Scientist: The target is an ArsR family transcriptional regulator from a Candidatus Lokiarchaeota archaeon.

Target sequence: MNEISNYISEFLKAFSDQTRLDILYLVQKEPRTSADLQETLQKSQSTISQHLKILISNNLIIFEKKDKENLYSIKDSATSNFLSEVNTFVIQKNKEKLEDFIDSDLRDILP

Starting minibinder: SSEEELKKLQKKFRKGRKKLKKFAKDLLDMFDEQLEHPSEEGSDEALKEKPKFIKTGKKLIKLHRKVVKLEDKIAKALGLN

The predicted pose of the binder on its target:
Amino acid sequence: MNEISNYISEFLKAFSDQTRLDILYLVQKEPRTSADLQETLQKSQSTISQHLKILISNNLIIFEKKDKENLYSIKDSATSNFLSEVNTFVIQKNKEKLEDFIDSDLRDILP
Amino acid sequence: SSEEELKKLQKKFRKGRKKLKKFAKDLLDMFDEQLEHPSEEGSDEALKEKPKFIKTGKKLIKLHRKVVKLEDKIAKALGLN
Repeated sequence: MNEISNYISEFLKAFSDQTRLDILYLVQKEPRTSADLQETLQKSQSTISQHLKILISNNLIIFEKKDKENLYSIKDSATSNFLSEVNTFVIQKNKEKLEDFIDSDLRDILP
Repeated sequence: SSEEELKKLQKKFRKGRKKLKKFAKDLLDMFDEQLEHPSEEGSDEALKEKPKFIKTGKKLIKLHRKVVKLEDKIAKALGLN
């Protein structure tokens, strides 16, 4: 197994948490403060802060200080495009799974 | 009579199957709508609708289990073990 495979695994682990995925899609749409993320996701300050640190350390999001708050956004367009492609791919695969279910299980019921 | 009971089971089975097909088609339409509007992911509205979508999928699975049980009962009543 080569070094790039280890980097791929670490990158994918950053996406493997439901709260971090929710944060990524929220900040993809528009920049958000920690307080806004806490309220929208119904999570504590400590939980949101820990997830934001993980996303920053993986170069997935950045922040800029505005007034007295940090405003979080997606790091770059490449990250944003990847996130959109993952979303579309997963929706397509789940649609295919439902179609397979219809063809196999519901076909046996049909006259 | 056992004939009347079988007819009742068969009627429930046909109605359940019709509901399954309609419900599965409705879920396919929801997937298609998401694929047409991918830029809406991450909105506050999309997050509020997510539990509804998951709940709908769970209802489909539950209804399918019920229909399979009806099919098993009909097969047993017809001697098709």

Colleague: All structures and binding effects here are predicted by computation, not measured in a laboratory.

Scientist: What happens when the binder takes A24E, Q34R and L47R?

Colleague: Binding is predicted to be greatly impaired. In the starting design, A24 and Q34 in the first helix meet the target's I102 and I91, and L47 in the second meets its L26. Charges may suit these greasy neighbors poorly, but the variant cannot be placed reliably.

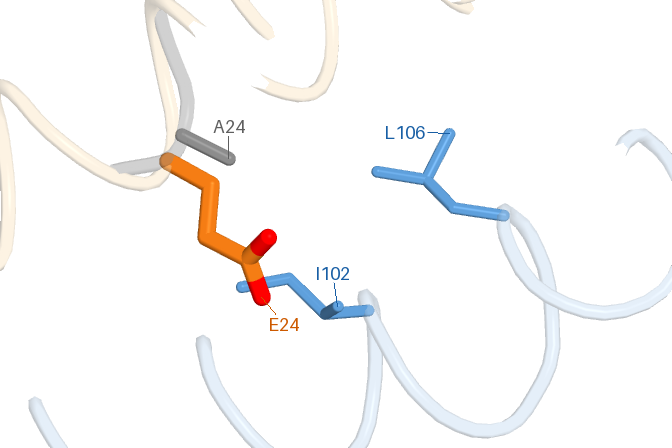
A24E near target I102 and L106, overlaid on the earlier pose, with the old side chain gray, the new one orange and target residues blue. Only one of the repeated predictions is pictured each time, with dashes for its possible hydrogen bonds; a bond that most other predictions lack is treated as absent in the text.

Scientist: And L27F, F31Y and H64A?

Colleague: These are predicted to be deleterious. They enlarge two side chains beside the target's L98 and remove a ring lying against its F101 and D105. The new arrangement is too uncertain to single out a cause.

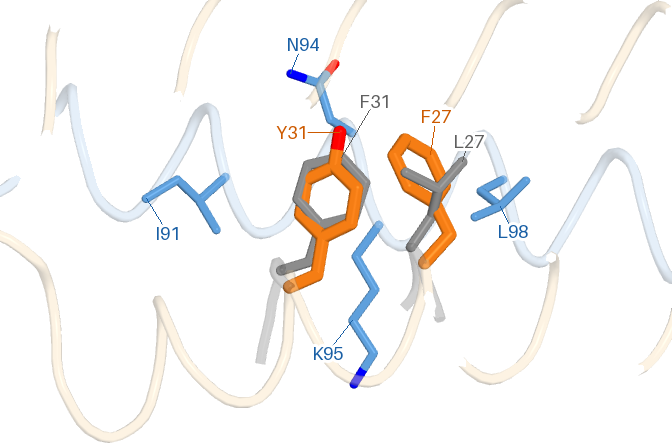
F31Y and L27F with target I91, N94, K95 and L98.

Scientist: What about Q34F alone?

Colleague: It is predicted to impair binding. Glutamine rests against the target's I91, and a rigid ring may fit that spot less well, though there is no dependable pose to check.

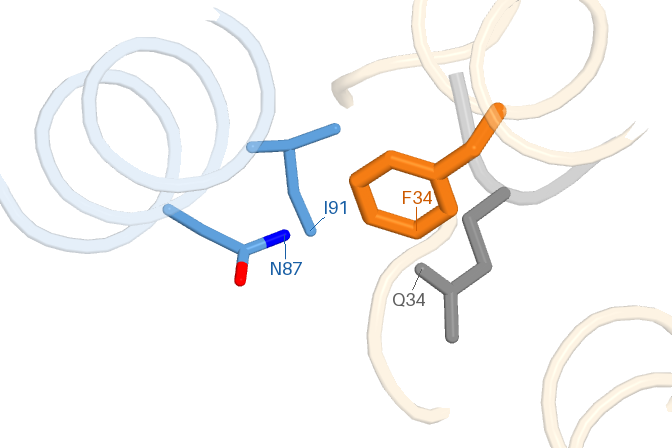
Q34F with target N87 and I91.

Scientist: How do L20Y, F31M and G42W fare?

Colleague: The prediction is that they are harmful, so the starting design remains the running best. L20 meets the target's L106, F31 covers its N94, K95 and L98, and G42 grazes its Y25. Tryptophan could crowd that last site, but the new contacts are unresolved.

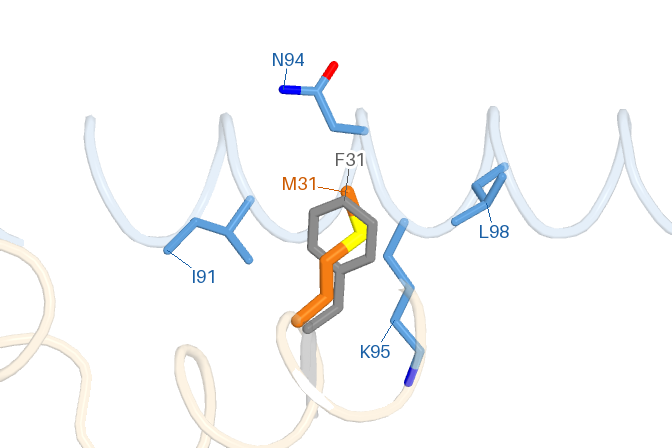
F31M with target I91, N94, K95 and L98.

Scientist: What do L28Y, K50F and T56D do?

Colleague: They are predicted to improve binding greatly, giving a new running best. Y28 keeps leucine's contacts with the target's K95, L98 and I102 and adds E99. Position 50 trades a salt bridge with the target's D22 for a ring against its K97 and L98, while position 56 still makes no lasting contact.

The pose also shifts: binder L20, L47 and F53 gain target L110, N94 and L98, respectively, while binder A24 and E41 lose contacts. Broader nonpolar contact plausibly helps, though this variant cannot apportion the credit.

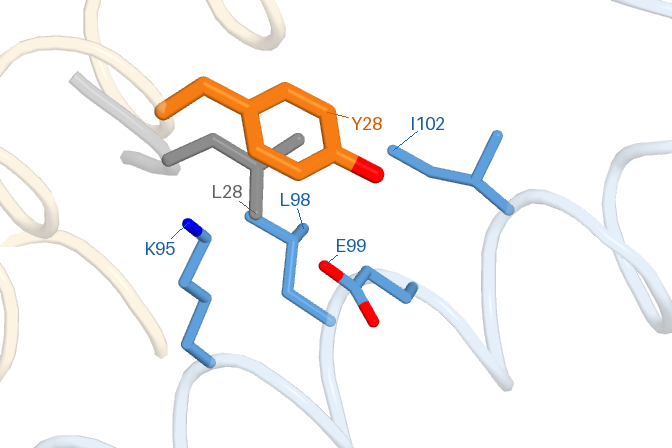
L28Y with target K95, L98, E99 and I102.

Scientist: On that background, what about K21F, F31M and L47I?

Colleague: This set is predicted to be deleterious. Position 21 moves from the target's L110 to P111, and I47 adds its I91. However, F31 spans target I91, N94, K95 and L98, and methionine retains only K95, suggesting that the broad ring matters.

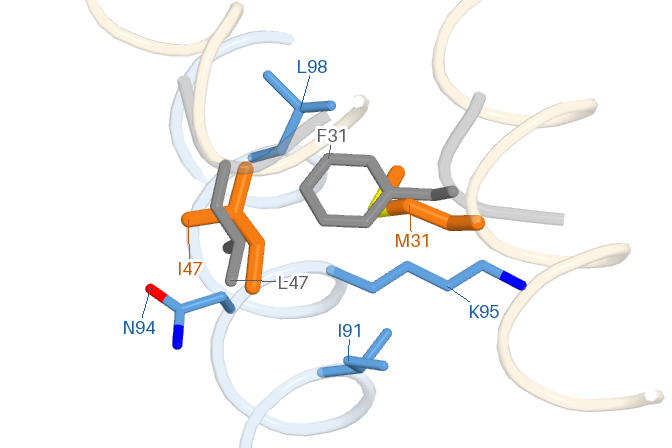
F31M and L47I with target I91, N94, K95 and L98.

Scientist: And Q34I, L35T and I61H?

Colleague: They are predicted to be very harmful. I34 still meets the target's I91, but the shorter T35 loses both I91 and Q92. In the second helix, H61 keeps target I109 while losing D105 and L106. Both polar replacements probably leave nonpolar surface less well covered.

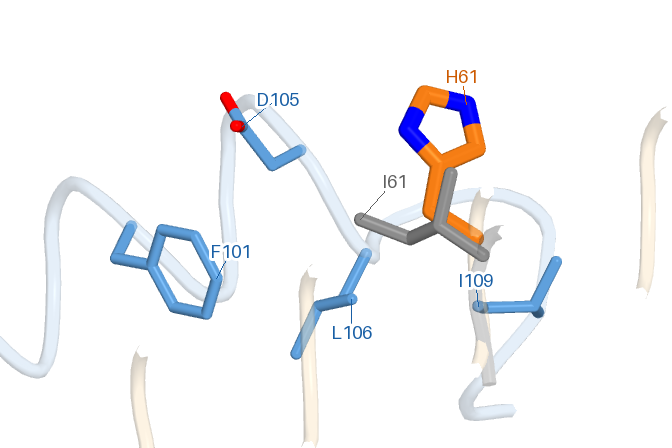
I61H with target F101, D105, L106 and I109.

Scientist: What does E40V do?

Colleague: It is predicted to be beneficial and joins the running best. Glutamate has no consistent partner, whereas valine offers a nonpolar surface to the ring of the target's Y25. Nearby, binder E41 gains a salt bridge with target K29, and binder S43 gains a hydrogen bond to N87 and contact with I91. Valine may help seat this end of the second helix.

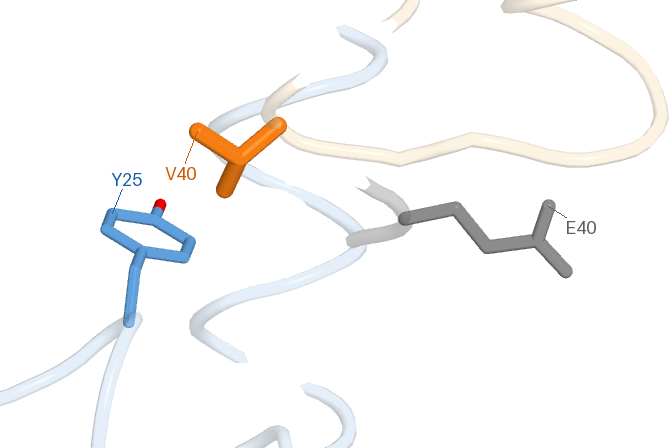
E40V with target Y25, with the old binder overlaid on the new pose.

Scientist: How about R17A, A24E and P38S?

Colleague: Together they are predicted to impair binding. Position 17 only skims the target's tail either way, E24 presses closer to its I102, and S38, in the loop, gains hydrogen bonds to its N87 and T88. But binder S43 loses N87 and I91, and L47 also loses I91. Those losses, or a charge beside I102, may outweigh the new bonds.

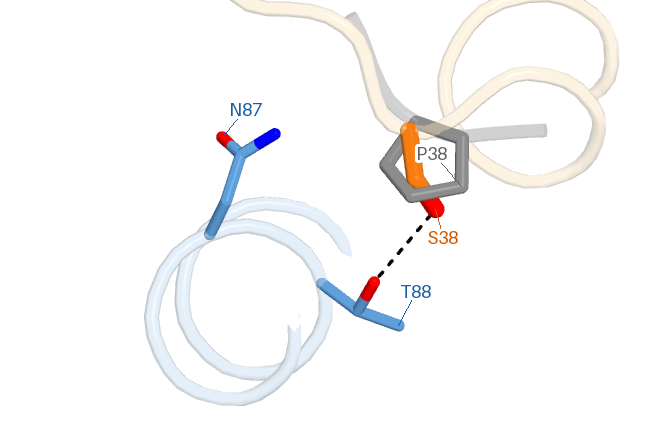
P38S with target N87 and T88.

Scientist: And L27M, E41P and F53M?

Colleague: These are predicted to be strongly deleterious, with no trustworthy pose. They alter L27's contact with the target's L98, remove the charge paired with its K29, and replace a ring spanning its L98, F101, I102 and L106. Proline may also disturb the second helix.

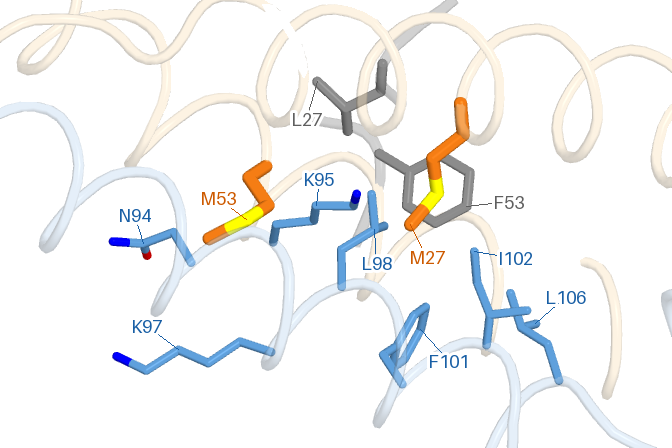
F53M and L27M overlaid on the earlier pose, with target N94, K95, K97, L98, F101, I102 and L106.

Scientist: What comes of Y28Q, F31I and S43T?

Colleague: Binding is predicted to be severely impaired. T43 preserves serine's contacts, but Q28 merely brushes the target's L98 and I102, and I31 holds only its K95. Binder F50 also loses K97 and L98. The two lost rings appear to support much of the central interface.

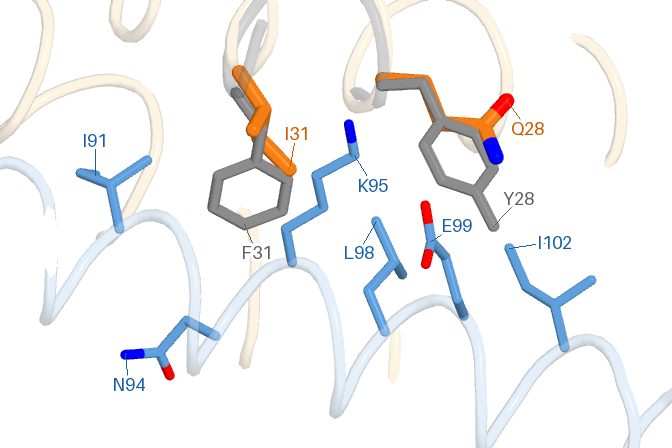
F31I and Y28Q with target I91, N94, K95, L98, E99 and I102.

Scientist: What about Q34M, F53S and I54L?

Colleague: The combination is predicted to be very harmful. Q34 and I54 border the target's I91 and F101, and serine is far too small to cover F53's hydrophobic patch. That loss is a plausible cause, but the variant's placement is uncertain.

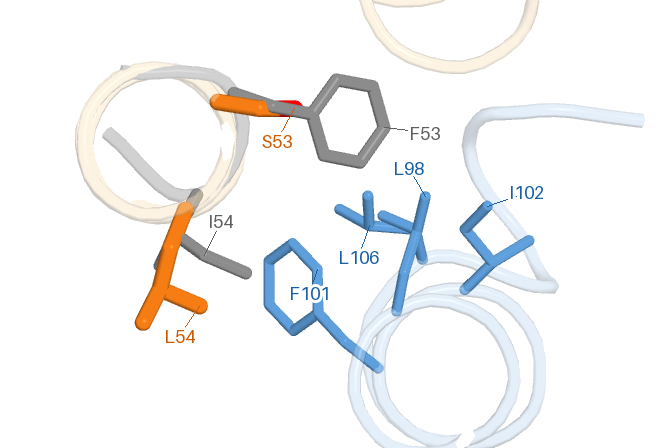
F53S and I54L with target L98, F101, I102 and L106.

Scientist: And P38S with S39N and P51A?

Colleague: This variant is predicted to improve binding and becomes the running best. Serine's hydroxyl allows a hydrogen bond to the target's T88, which proline only grazes. Position 39 stays marginal to target N87, and position 51 has no regular partner, though alanine may steady the second helix. Since P38S also appears in a losing variant, its own contribution is unsettled.

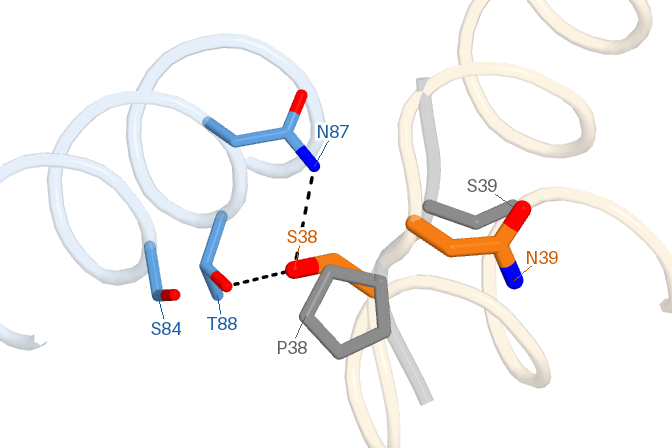
P38S and S39N with target S84, N87 and T88.

Scientist: What if F50K restores the original lysine?

Colleague: That alone is predicted to be highly deleterious. F50 lies against the target's N94, K97 and L98, and lysine would bring a like charge near K97 while giving up nonpolar area. The resulting pose is unclear, but the reversal supports a real role for K50F in the earlier gain.

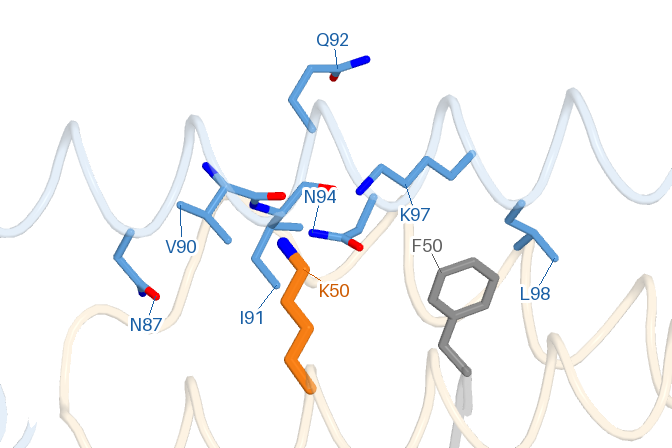
F50K overlaid on the earlier pose, with target N87, V90, I91, Q92, N94, K97 and L98.

Scientist: How do Q34M, L47M and I61L compare?

Colleague: They are predicted to be harmful, although all three keep their partners: target I91 for position 34, I91 and N94 for 47, and D105, L106 and I109 for 61. Elsewhere, binder V40 and K58 gain contacts, while L20 loses target L106 and S38 its bond to T88. The contacts give no clear explanation.

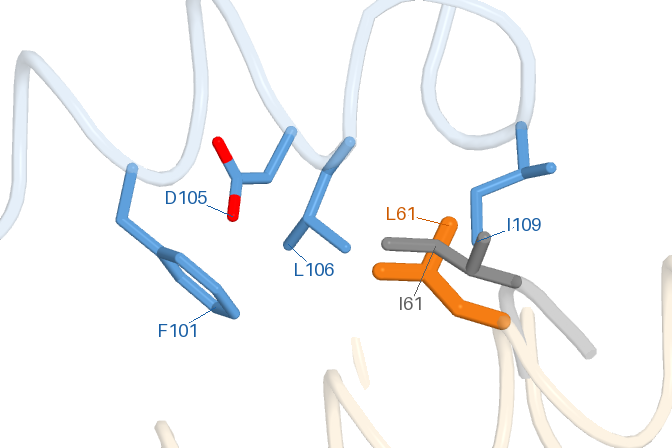
I61L with target F101, D105, L106 and I109.

Scientist: And F50L, I54L and L60E?

Colleague: These are predicted to be neutral, so they are not carried forward. L50 keeps the target's N94 and L98 but loses K97, L54 still meets its F101, and E60 loosens contact with its I109. Binder F31 loses L98, perhaps offset by new contacts from binder R17 and K58. Position 50 seems to need nonpolar character more than a ring.

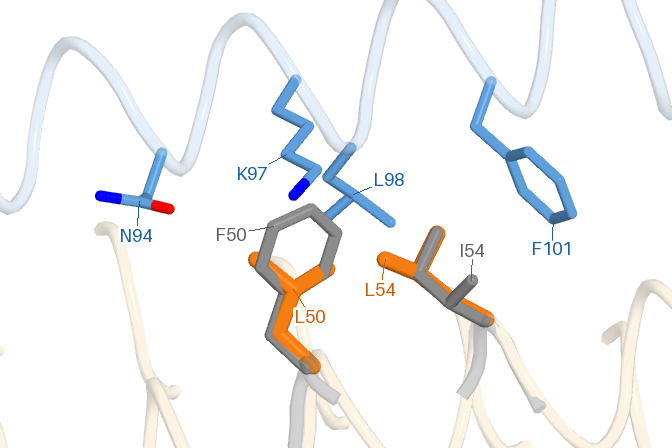
F50L and I54L with target N94, K97, L98 and F101.

Scientist: What about V40N, S43A and I54T?

Colleague: They are predicted to impair binding sharply. N40 stays against the target's Y25 and gains a hydrogen bond to its N87, just as A43 loses one. T54 still touches target F101. So little changes that contacts hardly explain the drop, though polar groups may suit those two rings poorly.

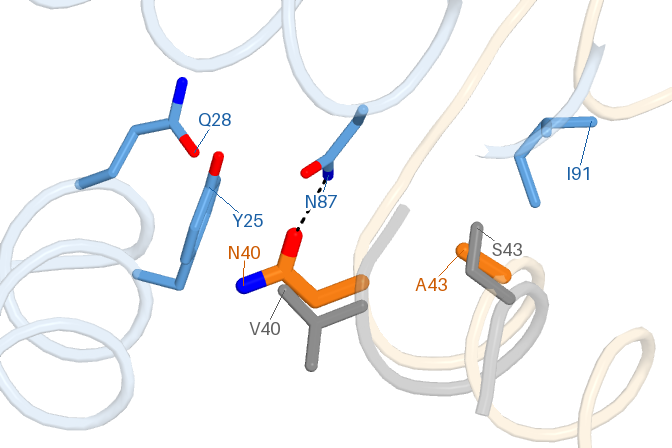
V40N and S43A with target Y25, Q28, N87 and I91.

Scientist: Which design is best overall?

Colleague: The one carrying L28Y, P38S, S39N, E40V, K50F, P51A and T56D. It is predicted to bind far better than the start, with a confidently modelled interface.

Final sequence: SSEEELKKLQKKFRKGRKKLKKFAKDLYDMFDEQLEHSNVEGSDEALKEFAKFIKDGKKLIKLHRKVVKLEDKIAKALGLN

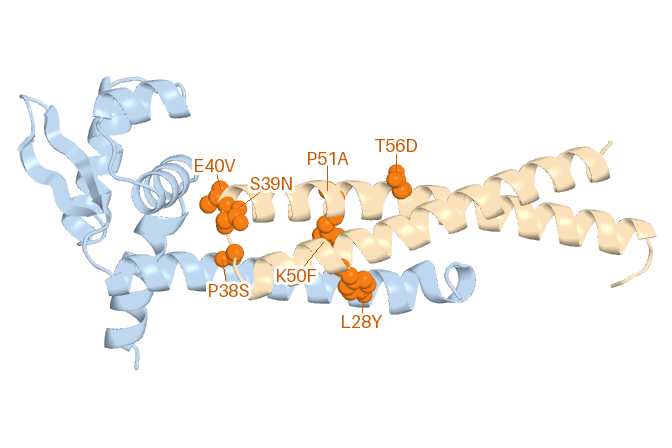
The final complex, with the target pale blue, the binder pale orange and side chains differing from the start as orange spheres.

Scientist: What does this target want from a binder?

Colleague: The predictions favor nonpolar coverage of the target's helical stripe of I91, L98, F101, I102, L106 and I109. On the binder, that means rings at 28, 31 and 53, phenylalanine or perhaps leucine at 50, and aliphatic side chains at 20, 27, 35, 47, 54 and 61. At the edge, they favor valine at 40 against target Y25, and the best design pairs binder D32, S38, E41 and S43 with target K95, T88, K29 and N87, respectively.

They disfavor lysine at 50 and phenylalanine at 34, where every variant replacing glutamine fares worse. Shrinking the central rings or making the aliphatic positions polar also looks unfavorable, though that evidence comes from combined mutations.